The target is the DUF2769 domain-containing protein from *Methanovulcanius yangii*, and the binder is an antibody Fv with a heavy and a light chain.

Target sequence: MEKFLEMQKKMEEMSPEEKSEMIAKLRGMCICPQCASYTECMKEKDELIYCATGQSECLVRMKECICDECPVKPMMGLINTSYCMQGSEKELRGL

Starting design: VH: EVQLVESGGGLVQPKGSLKLSCATSGFDFDFYWMHWVRQAPGKDLEWVARIFIFFDVEATYYAASVKDRITISRDDSQSMLYLEMNSLRSEDTAMYYCVREVRIGPSLVFDFWGQGTTLTVSS VL: EIQMTQTTSSLSASLGDRVTISCRASQDIRNLLNWYQQQPDGAVKLLIYYASKLHSGVPSRFSGSGSGTDYSLTITNLEQEDIATYFCQQDEKKPSTFGGGTKLEIK

Folding the sequences together gives this model.
């Protein structure tokens, strides 16, 4: 089974506490604040892990994308980019 | 409360090998990126390597100056961080710090440092 | 990659003085600048993050300022325990890099 799909199935079986711990670890790995596309609006809202949460209301125009350098990508089996502009991995796959 | 204690430093001959250890306590070790940072005598602090393990996936990153000679590893069940160094050179002589990274807002900071362990490569 | 420069390698000041330590980045680091204190015995602790935010437990006589490429750490009412070397560090781009440090001595 493809890594992302395997992770999605594992998440469906997680307790609320287990999901919360996973989200905390993902937020700790996130490098979105180091991206030039990360705006003051995003900072004030403490937005992170767009690959899981989807498109930001703060972003109008993308300046760069560093998703290919993000440790979350290989760990969660992500294959897309520009999540802050385009939506989450799940949304981009039509799932 | 949070403690990081390095060990395993010492005197080593050129081209030799050494493994540094860092015993940690007082925090949920597996939630954090762990780093090694070094400082040669009279020189700047230099980031060496970092590691995180998420489920069964390991992410490791190395400074260009040490790539292919150094392996960072961790044992989350024992709360231990390691640095294995091979093919040692005189420029590897330094104090080596075990360091925890945490996110505070948009910043990634090194909020806790061990006391350091000294590696000396004989000349 | 991003070079951090602290042009003053050492400072001498008297107890009670105010000192300012400068740090310059080779490019805009968008306030992603941290300050650390290294004691004479080698112990290191975080003082300031995000250019101006005081880390928990750090005395208020420490403050940070600056933006873009130019940043400063200010220490007021110098005390004996402030004898240390002070380093800046950028976390705008990996790998994170440090300034050369400024050693503070008290007369």
């Amino acid at each position: 089974m493809e890594k992302f799909l395997e992770m999605q199935k594992k998440m469906e079986e997680m307790s609320p506490e287990e999901k919360s711990e996973m989200i905390a670890k993902l937020r700790g790995m996130c490098i979105c604040p180091q991206c030039a596309s990360y705006t003051e609006c995003m900072k004030e809202k403490d937005e992170l892990i767009y690959c899981a949460t989807g498109q930001s209301e703060c972003l109008v125009r993308m300046k760069e994308c560093i998703c290919d350098e993000c440790p979350v990508k290989p760990m969660m089996g992500l294959i897309n980019t520009s999540y802050c502009m385009q939506g989450s991995e799940k949304e981009l796959r039509g799932l | 409360e949070v403690q990081l204690v390095e060990s395993g430093g010492g005197l080593v001959q050129p081209k030799g090998s050494l493994k540094l250890s860092c015993a940690t306590s007082g925090f949920d070790f597996d939630f954090y990126w762990m780093h090694w940072v070094r400082q040669a005598p009279g020189k700047d602090l230099e980031w060496v390597a970092r590691i995180f393990i998420f489920f069964d996936v390991e992410a490791t990153y190395y400074a260009a100056s040490v790539k292919d000679r150094i392996t960072i590893s961790r044992d989350d069940s024992q709360s231990m961080l390691y640095l294995e160094m091979n093919s040692l050179r005189s420029e590897d002589t330094a104090m080596y710090y075990c360091v925890r990274e945490v996110r505070i807002g948009p910043s990634l900071v090194f909020d806790f440092w061990g006391q350091g362990t000294t590696l000396t490569v004989s000349s | 990659e991003i070079q951090m420069t602290q042009t003053t390698s050492s400072l001498s000041a008297s107890l009670g003085d105010r000192v300012t330590i400068s740090c310059r980045a080779s490019q805009d680091i968008r306030n992603l600048l941290n300050w650390y204190q290294q004691q004479p015995d080698g112990a290191v602790k975080l003082l300031i993050y995000y250019a101006s935010k005081l880390h928990s437990g750090v005395p208020s006589r420490f403050s940070g300022s600056g933006s873009g490429t130019d940043y400063s750490l200010t220490i007021t009412n110098l005390e004996q325990e402030d004898i240390a070397t002070y380093f800046c560090q950028q976390d705008e781009k990996k790998p994170s890099t440090f300034g050369g440090g400024t050693k503070l001595e008290i007369k």

Both the complexes and the outcomes below were computed from predicted structures, scored at the binding interface, and none was measured. Residues are numbered sequentially along each chain.

## Heavy R103L with light K94R

Heavy Arg103, in CDR-H3, used its side chain to hydrogen-bond the backbone of target Arg27 and Cys30, and it packed against target Pro33 and Leu48. Light Lys94, in CDR-L3, had no steady contact with the target. The variant carried both substitutions, R103L and K94R.

It was predicted to bind far more weakly, and the starting design remained the best design so far. The model gave no dependable placement for either new residue. Leucine cannot make arginine's side-chain hydrogen bonds, which probably mattered, but the two substitutions were not separated.

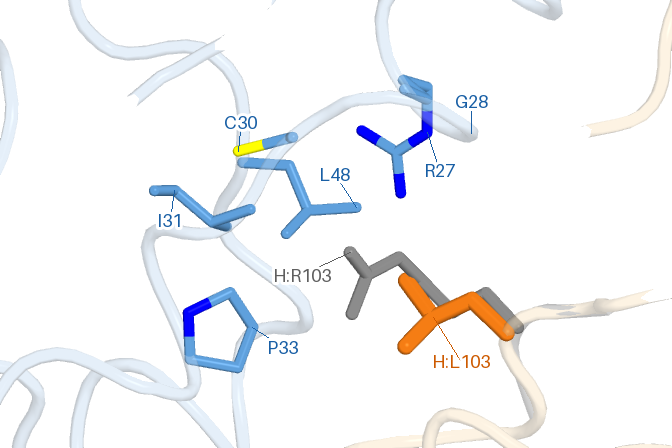
Close-up of heavy R103L, with the old side chain gray, the new one orange and target residues, including Arg27, Cys30, Pro33 and Leu48, blue; the variant is laid onto the earlier design's pose. In every panel, a dashed line is a polar contact in that particular model; only those that persist from model to model count as bonds in the text.

## Heavy P106V

Heavy Pro106, also in CDR-H3, packed on target Lys43. The substitution was P106V, a swap between two small nonpolar residues.

Predicted affinity was essentially unchanged, so the variant was not carried forward. Val106 kept Lys43, added packing on target Pro33, and made a hydrogen bond to Gln34 through its own backbone. Light Asp91 lost its backbone hydrogen bond to the same Gln34. That exchange may be why the score hardly moved.

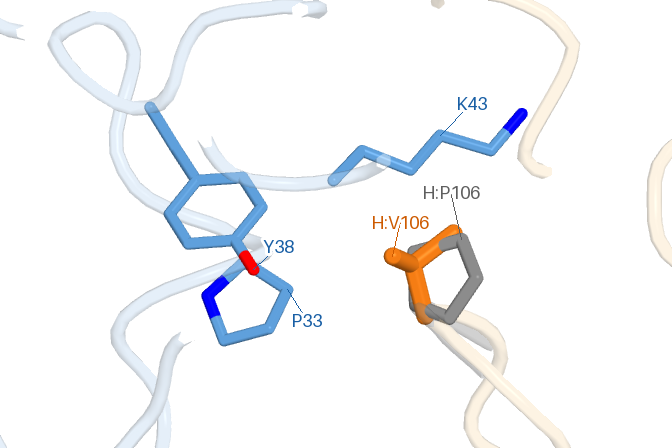
Close-up of heavy P106V near target Pro33, Tyr38 and Lys43.

## Heavy D30S

Heavy Asp30, in CDR-H1, formed a salt bridge with target Lys25. D30S removed the negative charge but left a polar side chain.

The variant scored level with the best design so far, which stayed in place. Ser30 hydrogen-bonded Lys25, while light Arg30 lost a hydrogen bond to the backbone of target Cys35. A polar partner for the lysine seems to have been nearly as good as a charged one.

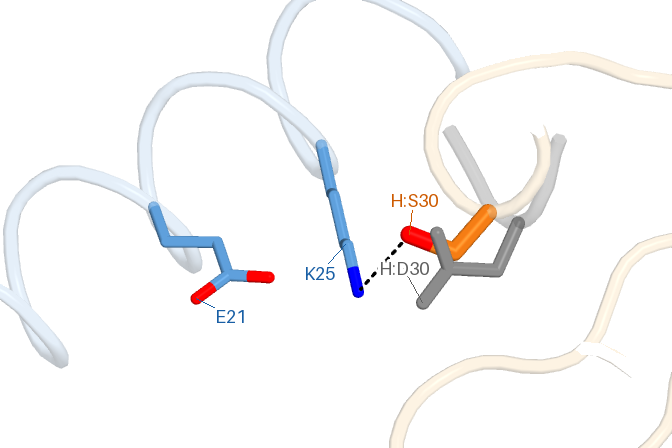
Close-up of heavy D30S near target Glu21 and Lys25.

## Light L32I

Light Leu32, in CDR-L1, made only marginal contact with target Pro33. L32I exchanged it for a residue of the same size and greasiness, branched differently.

The score showed no real difference, and the substitution was not kept. Ile32 packed on target Gln34, and heavy Asp56 gained a salt bridge with target Lys10, but light Arg30 lost its hydrogen bond to the backbone of Pro33. Such a conservative swap was likely to change little.

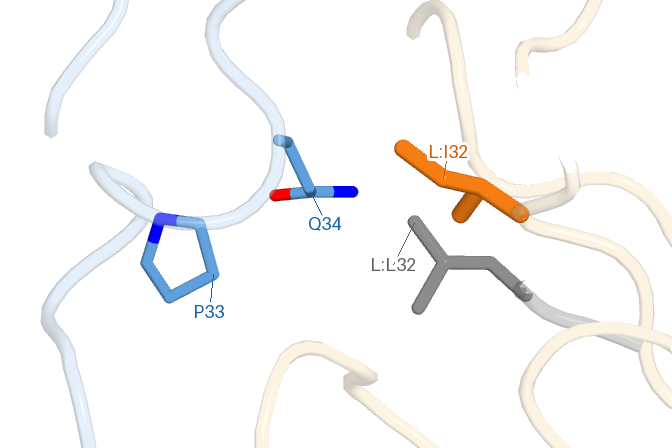
Close-up of light L32I near target Pro33 and Gln34.

## Heavy F54W

Heavy Phe54, in CDR-H2, was packed among target Met22, Lys25, Leu26, Met29, Met75 and Met76. F54W kept an aromatic ring but made it larger.

The variant was far inferior by the score and was set aside. No reliable position emerged for Trp54, so its contacts cannot be read. Tryptophan's extra bulk may have been too much for a site already lined with side chains.

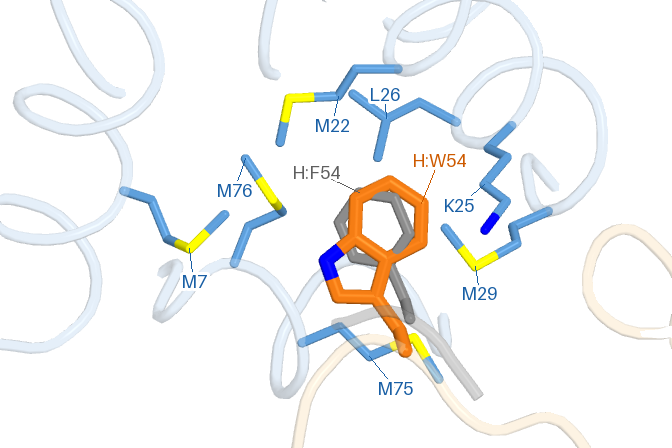
Close-up of heavy F54W near target Met22, Lys25, Leu26, Met29, Met75 and Met76.

## Heavy F54Y with light K93H

This variant returned to heavy Phe54 and its cluster of methionines, Leu26 and Lys25, now with F54Y, which adds a hydroxyl to the ring. It also carried K93H in CDR-L3, where light Lys93 had only grazed target Gln34.

Predicted affinity was far lower, and the best design so far did not change. Neither new side chain was placed with confidence. Tyrosine's added polar group may have fitted poorly among greasy neighbors, but the result belongs to the pair.

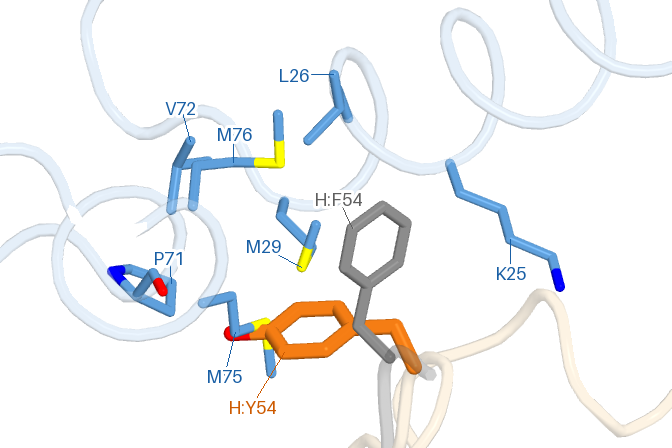
Close-up of heavy F54Y, laid onto the earlier design's pose, near target Lys25, Leu26, Met29, Met75 and Met76.

## Light L32F

Light Leu32 was tested again, this time with an aromatic replacement. In the best design so far it still made only a slight contact with target Pro33.

L32F was predicted to bind more tightly, and it became the new best design so far. Phe32 packed firmly on Pro33. The gain came despite two losses: light Arg30's hydrogen bond to the backbone of Pro33 and light Asp91's backbone hydrogen bond to Gln34. A broad aromatic ring probably covers a proline better than a small aliphatic chain does.

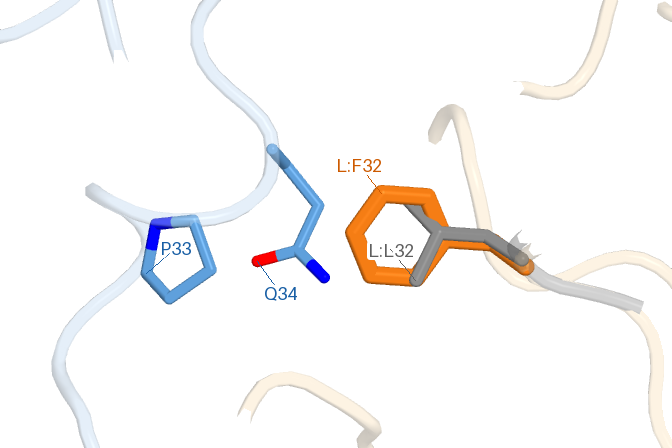
Close-up of light L32F near target Pro33 and Gln34.

## Heavy F54W, with light Phe32 in place

F54W was then repeated on the improved design. Heavy Phe54 still packed on target Met22, Lys25, Leu26, Met29, Met75 and Met76.

Once more the variant was predicted to bind far more weakly, and it was dropped. Trp54 again had no trustworthy placement. The new light-chain residue had not made the larger ring acceptable, which is consistent with a limit on size here.

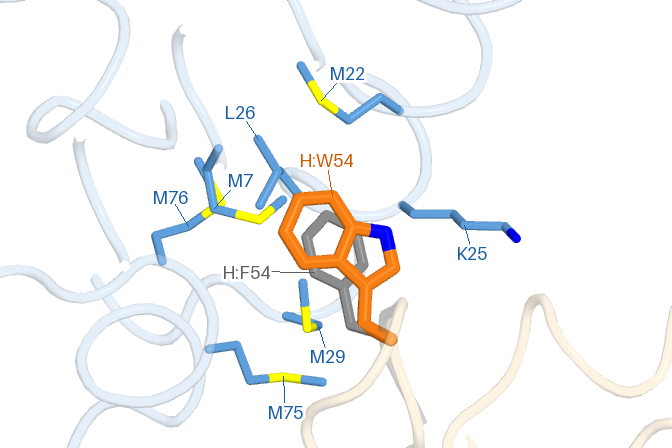
Close-up of heavy F54W, tested with light Phe32 present, near target Met22, Lys25, Leu26, Met29, Met75 and Met76.

## Heavy F52G

Heavy Phe52, in CDR-H2, packed on target Lys25, Met29 and Met75. F52G removed the side chain altogether.

The score fell sharply, and the substitution was rejected. The model was not confident of the variant's pose, so no new contacts can be described. Glycine has nothing with which to replace the lost packing, a likely cause of the fall.

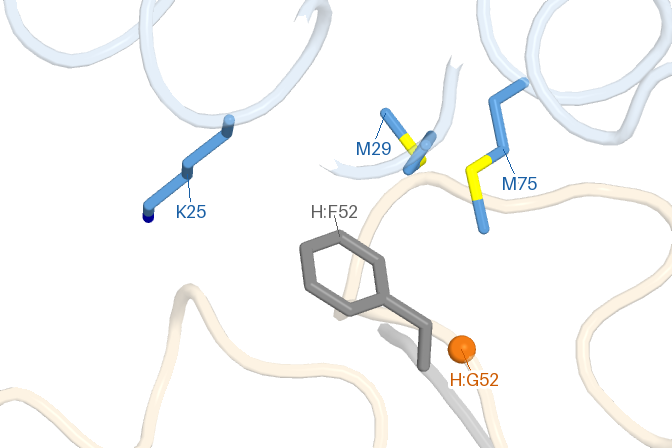
Close-up of heavy F52G, laid onto the earlier design's pose, near target Lys25, Met29 and Met75.

## Heavy F31W with light F32L

Heavy Phe31, in CDR-H1, packed on target Glu21, Ala24 and Lys25, and F31W enlarged its ring. The same variant carried F32L in the light chain, replacing the phenylalanine that packed on target Pro33.

Predicted affinity was lower, and the best design so far stood. Trp31 kept all three of Phe31's contacts, whereas Leu32 only brushed Pro33 and Gln34. Heavy Phe52 also lost its packing on Lys25. The loss of the light-chain ring may have contributed, but the effect of F31W alone remains unknown.

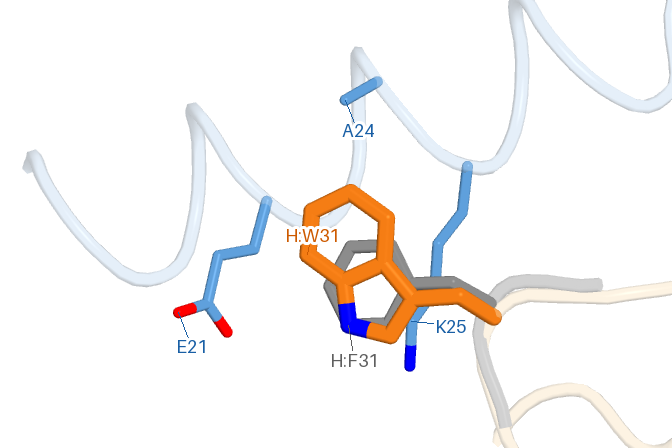
Close-up of heavy F31W near target Glu21, Ala24 and Lys25.

## Heavy F55M with heavy P106V

Heavy Phe55, in CDR-H2, packed on target Met7, Met14 and Met22. Heavy Pro106 by now packed on Pro33 and Lys43 and made a backbone hydrogen bond to Gln34. F55M and P106V were introduced together.

The variant was far superior by the score and became the best design so far. Met55 kept all three methionines and added target Lys10, while Val106 kept every contact of Pro106. Heavy Val57 gained packing on Met7, Ala59 on Met75 and Tyr61 on Pro71, though Phe52 lost Met75. A flexible, nonpolar methionine plausibly suits a methionine-rich surface. P106V alone had made no difference in the starting design, which points toward F55M without proving it.

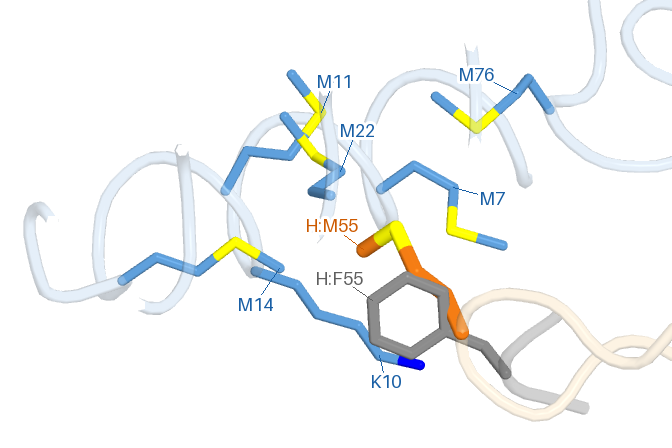
Close-up of heavy F55M near target Met7, Lys10, Met11, Met14, Met22 and Met76.

## Heavy V57N

Heavy Val57, in CDR-H2, packed on target Met7 and Met75. V57N put a polar amide in its place.

This variant was predicted to bind more weakly and was not adopted. Asn57 held on to Met75 but lost Met7. Farther away, heavy Arg103 lost its hydrogen bond to the backbone of Arg27, and light Tyr50 lost its hydrogen bond to Lys43. A polar side chain is probably a poorer partner for two methionines.

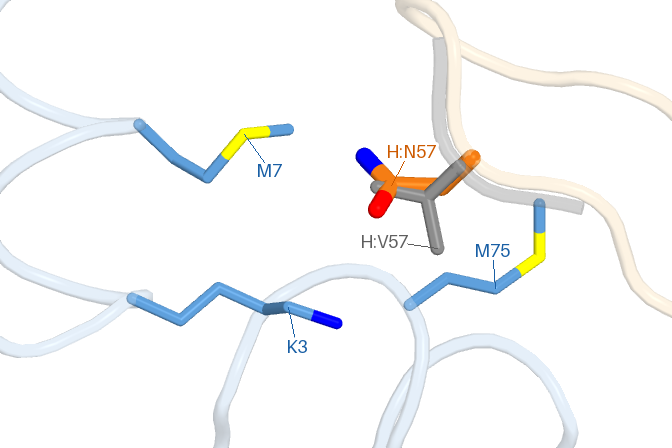
Close-up of heavy V57N near target Lys3, Met7 and Met75.

## Heavy W33N

Heavy Trp33, in CDR-H1, packed on target Met29 and Pro71. W33N replaced a large aromatic residue with a small polar one.

Predicted affinity dropped by a large margin, and Trp33 was retained. Asn33 made only faint contact with Gly28 and Met29. Heavy Phe52 picked up Pro71 and Met75 but let go of Lys25, heavy Phe31 lost Glu21, and the salt bridge from heavy Asp30 to Lys25 disappeared. Light Arg30 gained a hydrogen bond to the backbone of Cys35. Asparagine was probably too small and too polar to fill tryptophan's place.

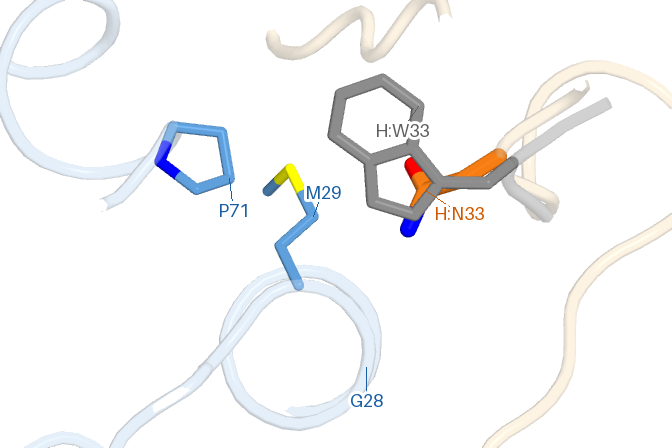
Close-up of heavy W33N near target Gly28, Met29 and Pro71.

## Light F32L

F32L was now tested by itself. Light Phe32 packed on target Pro33 and Gln34.

The variant was far inferior by the score, and Phe32 stayed. Leu32 made only weak contact with the same two residues, and heavy Val57 lost Met7. Light Arg30 gained hydrogen bonds to the backbone of Pro33 and Cys35, which evidently did not compensate. The lost aromatic surface is the likeliest reason.

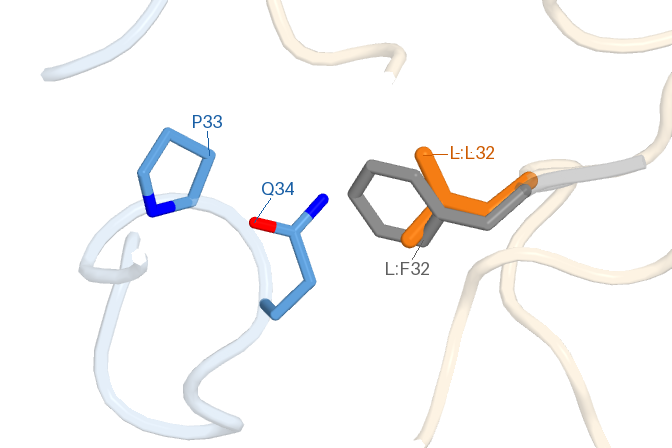
Close-up of light F32L near target Pro33 and Gln34.

## Light E92F

Light Glu92, in CDR-L3, lightly touched target Gln34. E92F exchanged its negative charge for an aromatic ring.

Predicted affinity was higher, and the variant became the best design so far. Phe92 packed on Gln34, probably because its ring offers more surface for contact than the glutamate did.

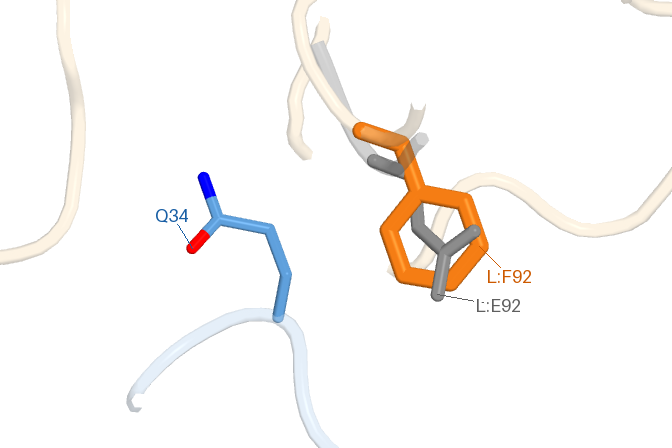
Close-up of light E92F near target Gln34.

## Light F32G

Light Phe32 still packed on target Pro33 and Gln34. F32G stripped that side chain away.

The variant was predicted to bind more weakly and was discarded. Gly32 had no steady contact with the target, and heavy Val57 again lost Met7, while light Arg30 gained a hydrogen bond to the backbone of Tyr38. Losing the ring fits the decline, but the contacts do not explain why leucine had fared even worse.

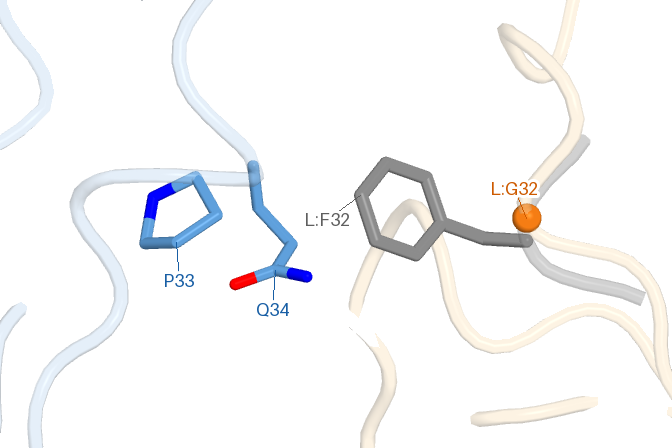
Close-up of light F32G near target Pro33 and Gln34.

## Heavy F52N

Heavy Phe52 packed on target Lys25 and Met29. F52N substituted a smaller, polar side chain.

The score was worse, so Phe52 was kept. Asn52 made only loose contact with Lys25, Met29 and Met75, and heavy Met55 lost Met14. Heavy Asp30 exchanged its salt bridge with Lys25 for a backbone hydrogen bond, and heavy Ile53 gained one to the same lysine. New polar contacts apparently did not make up for the lost aromatic packing.

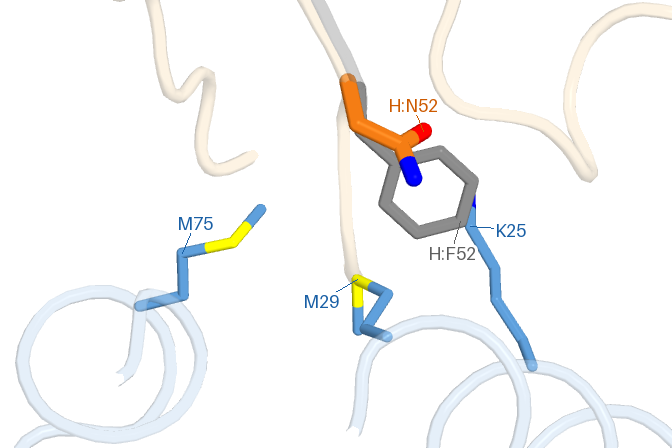
Close-up of heavy F52N near target Lys25, Met29 and Met75.

## The final design

The overall best was the design completed by light E92F. It differed from the start by heavy F55M and P106V and light L32F and E92F, and its predicted affinity was far higher.

Final design: VH: EVQLVESGGGLVQPKGSLKLSCATSGFDFDFYWMHWVRQAPGKDLEWVARIFIFMDVEATYYAASVKDRITISRDDSQSMLYLEMNSLRSEDTAMYYCVREVRIGVSLVFDFWGQGTTLTVSS VL: EIQMTQTTSSLSASLGDRVTISCRASQDIRNFLNWYQQQPDGAVKLLIYYASKLHSGVPSRFSGSGSGTDYSLTITNLEQEDIATYFCQQDFKKPSTFGGGTKLEIK

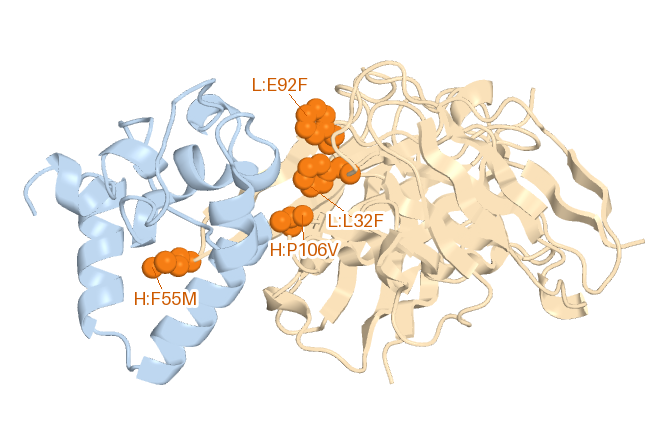
The whole final complex, with the target pale blue, the binder pale orange, and the side chains that differ from the start shown as orange spheres.

## What this target wants from a binder

The predictions favor a broad nonpolar surface on the heavy chain, set against the target's methionines. Position 33 needs its large aromatic tryptophan, and position 52 needs phenylalanine, since both glycine and asparagine cost affinity there. Position 54 also favors phenylalanine: tryptophan failed twice, and tyrosine failed alongside another substitution. Valine suits position 57 better than asparagine. Methionine at position 55 looks favorable, although it arrived together with P106V.

On the light chain, position 32 should carry phenylalanine against Pro33 and Gln34. Leucine, isoleucine and glycine offered no comparable benefit. Phenylalanine at position 92 adds further packing on Gln34.

Polar contacts have a supporting role. Heavy Asp30 pairs with Lys25, though serine did about as well. Heavy Arg103 is best left alone, with the caution that its only replacement was tested alongside a second substitution. Heavy Phe31 also lacks a clean test.

The changes to avoid are small or polar replacements at heavy 33 and 52, extra bulk at heavy 54, and loss of the aromatic ring at light 32.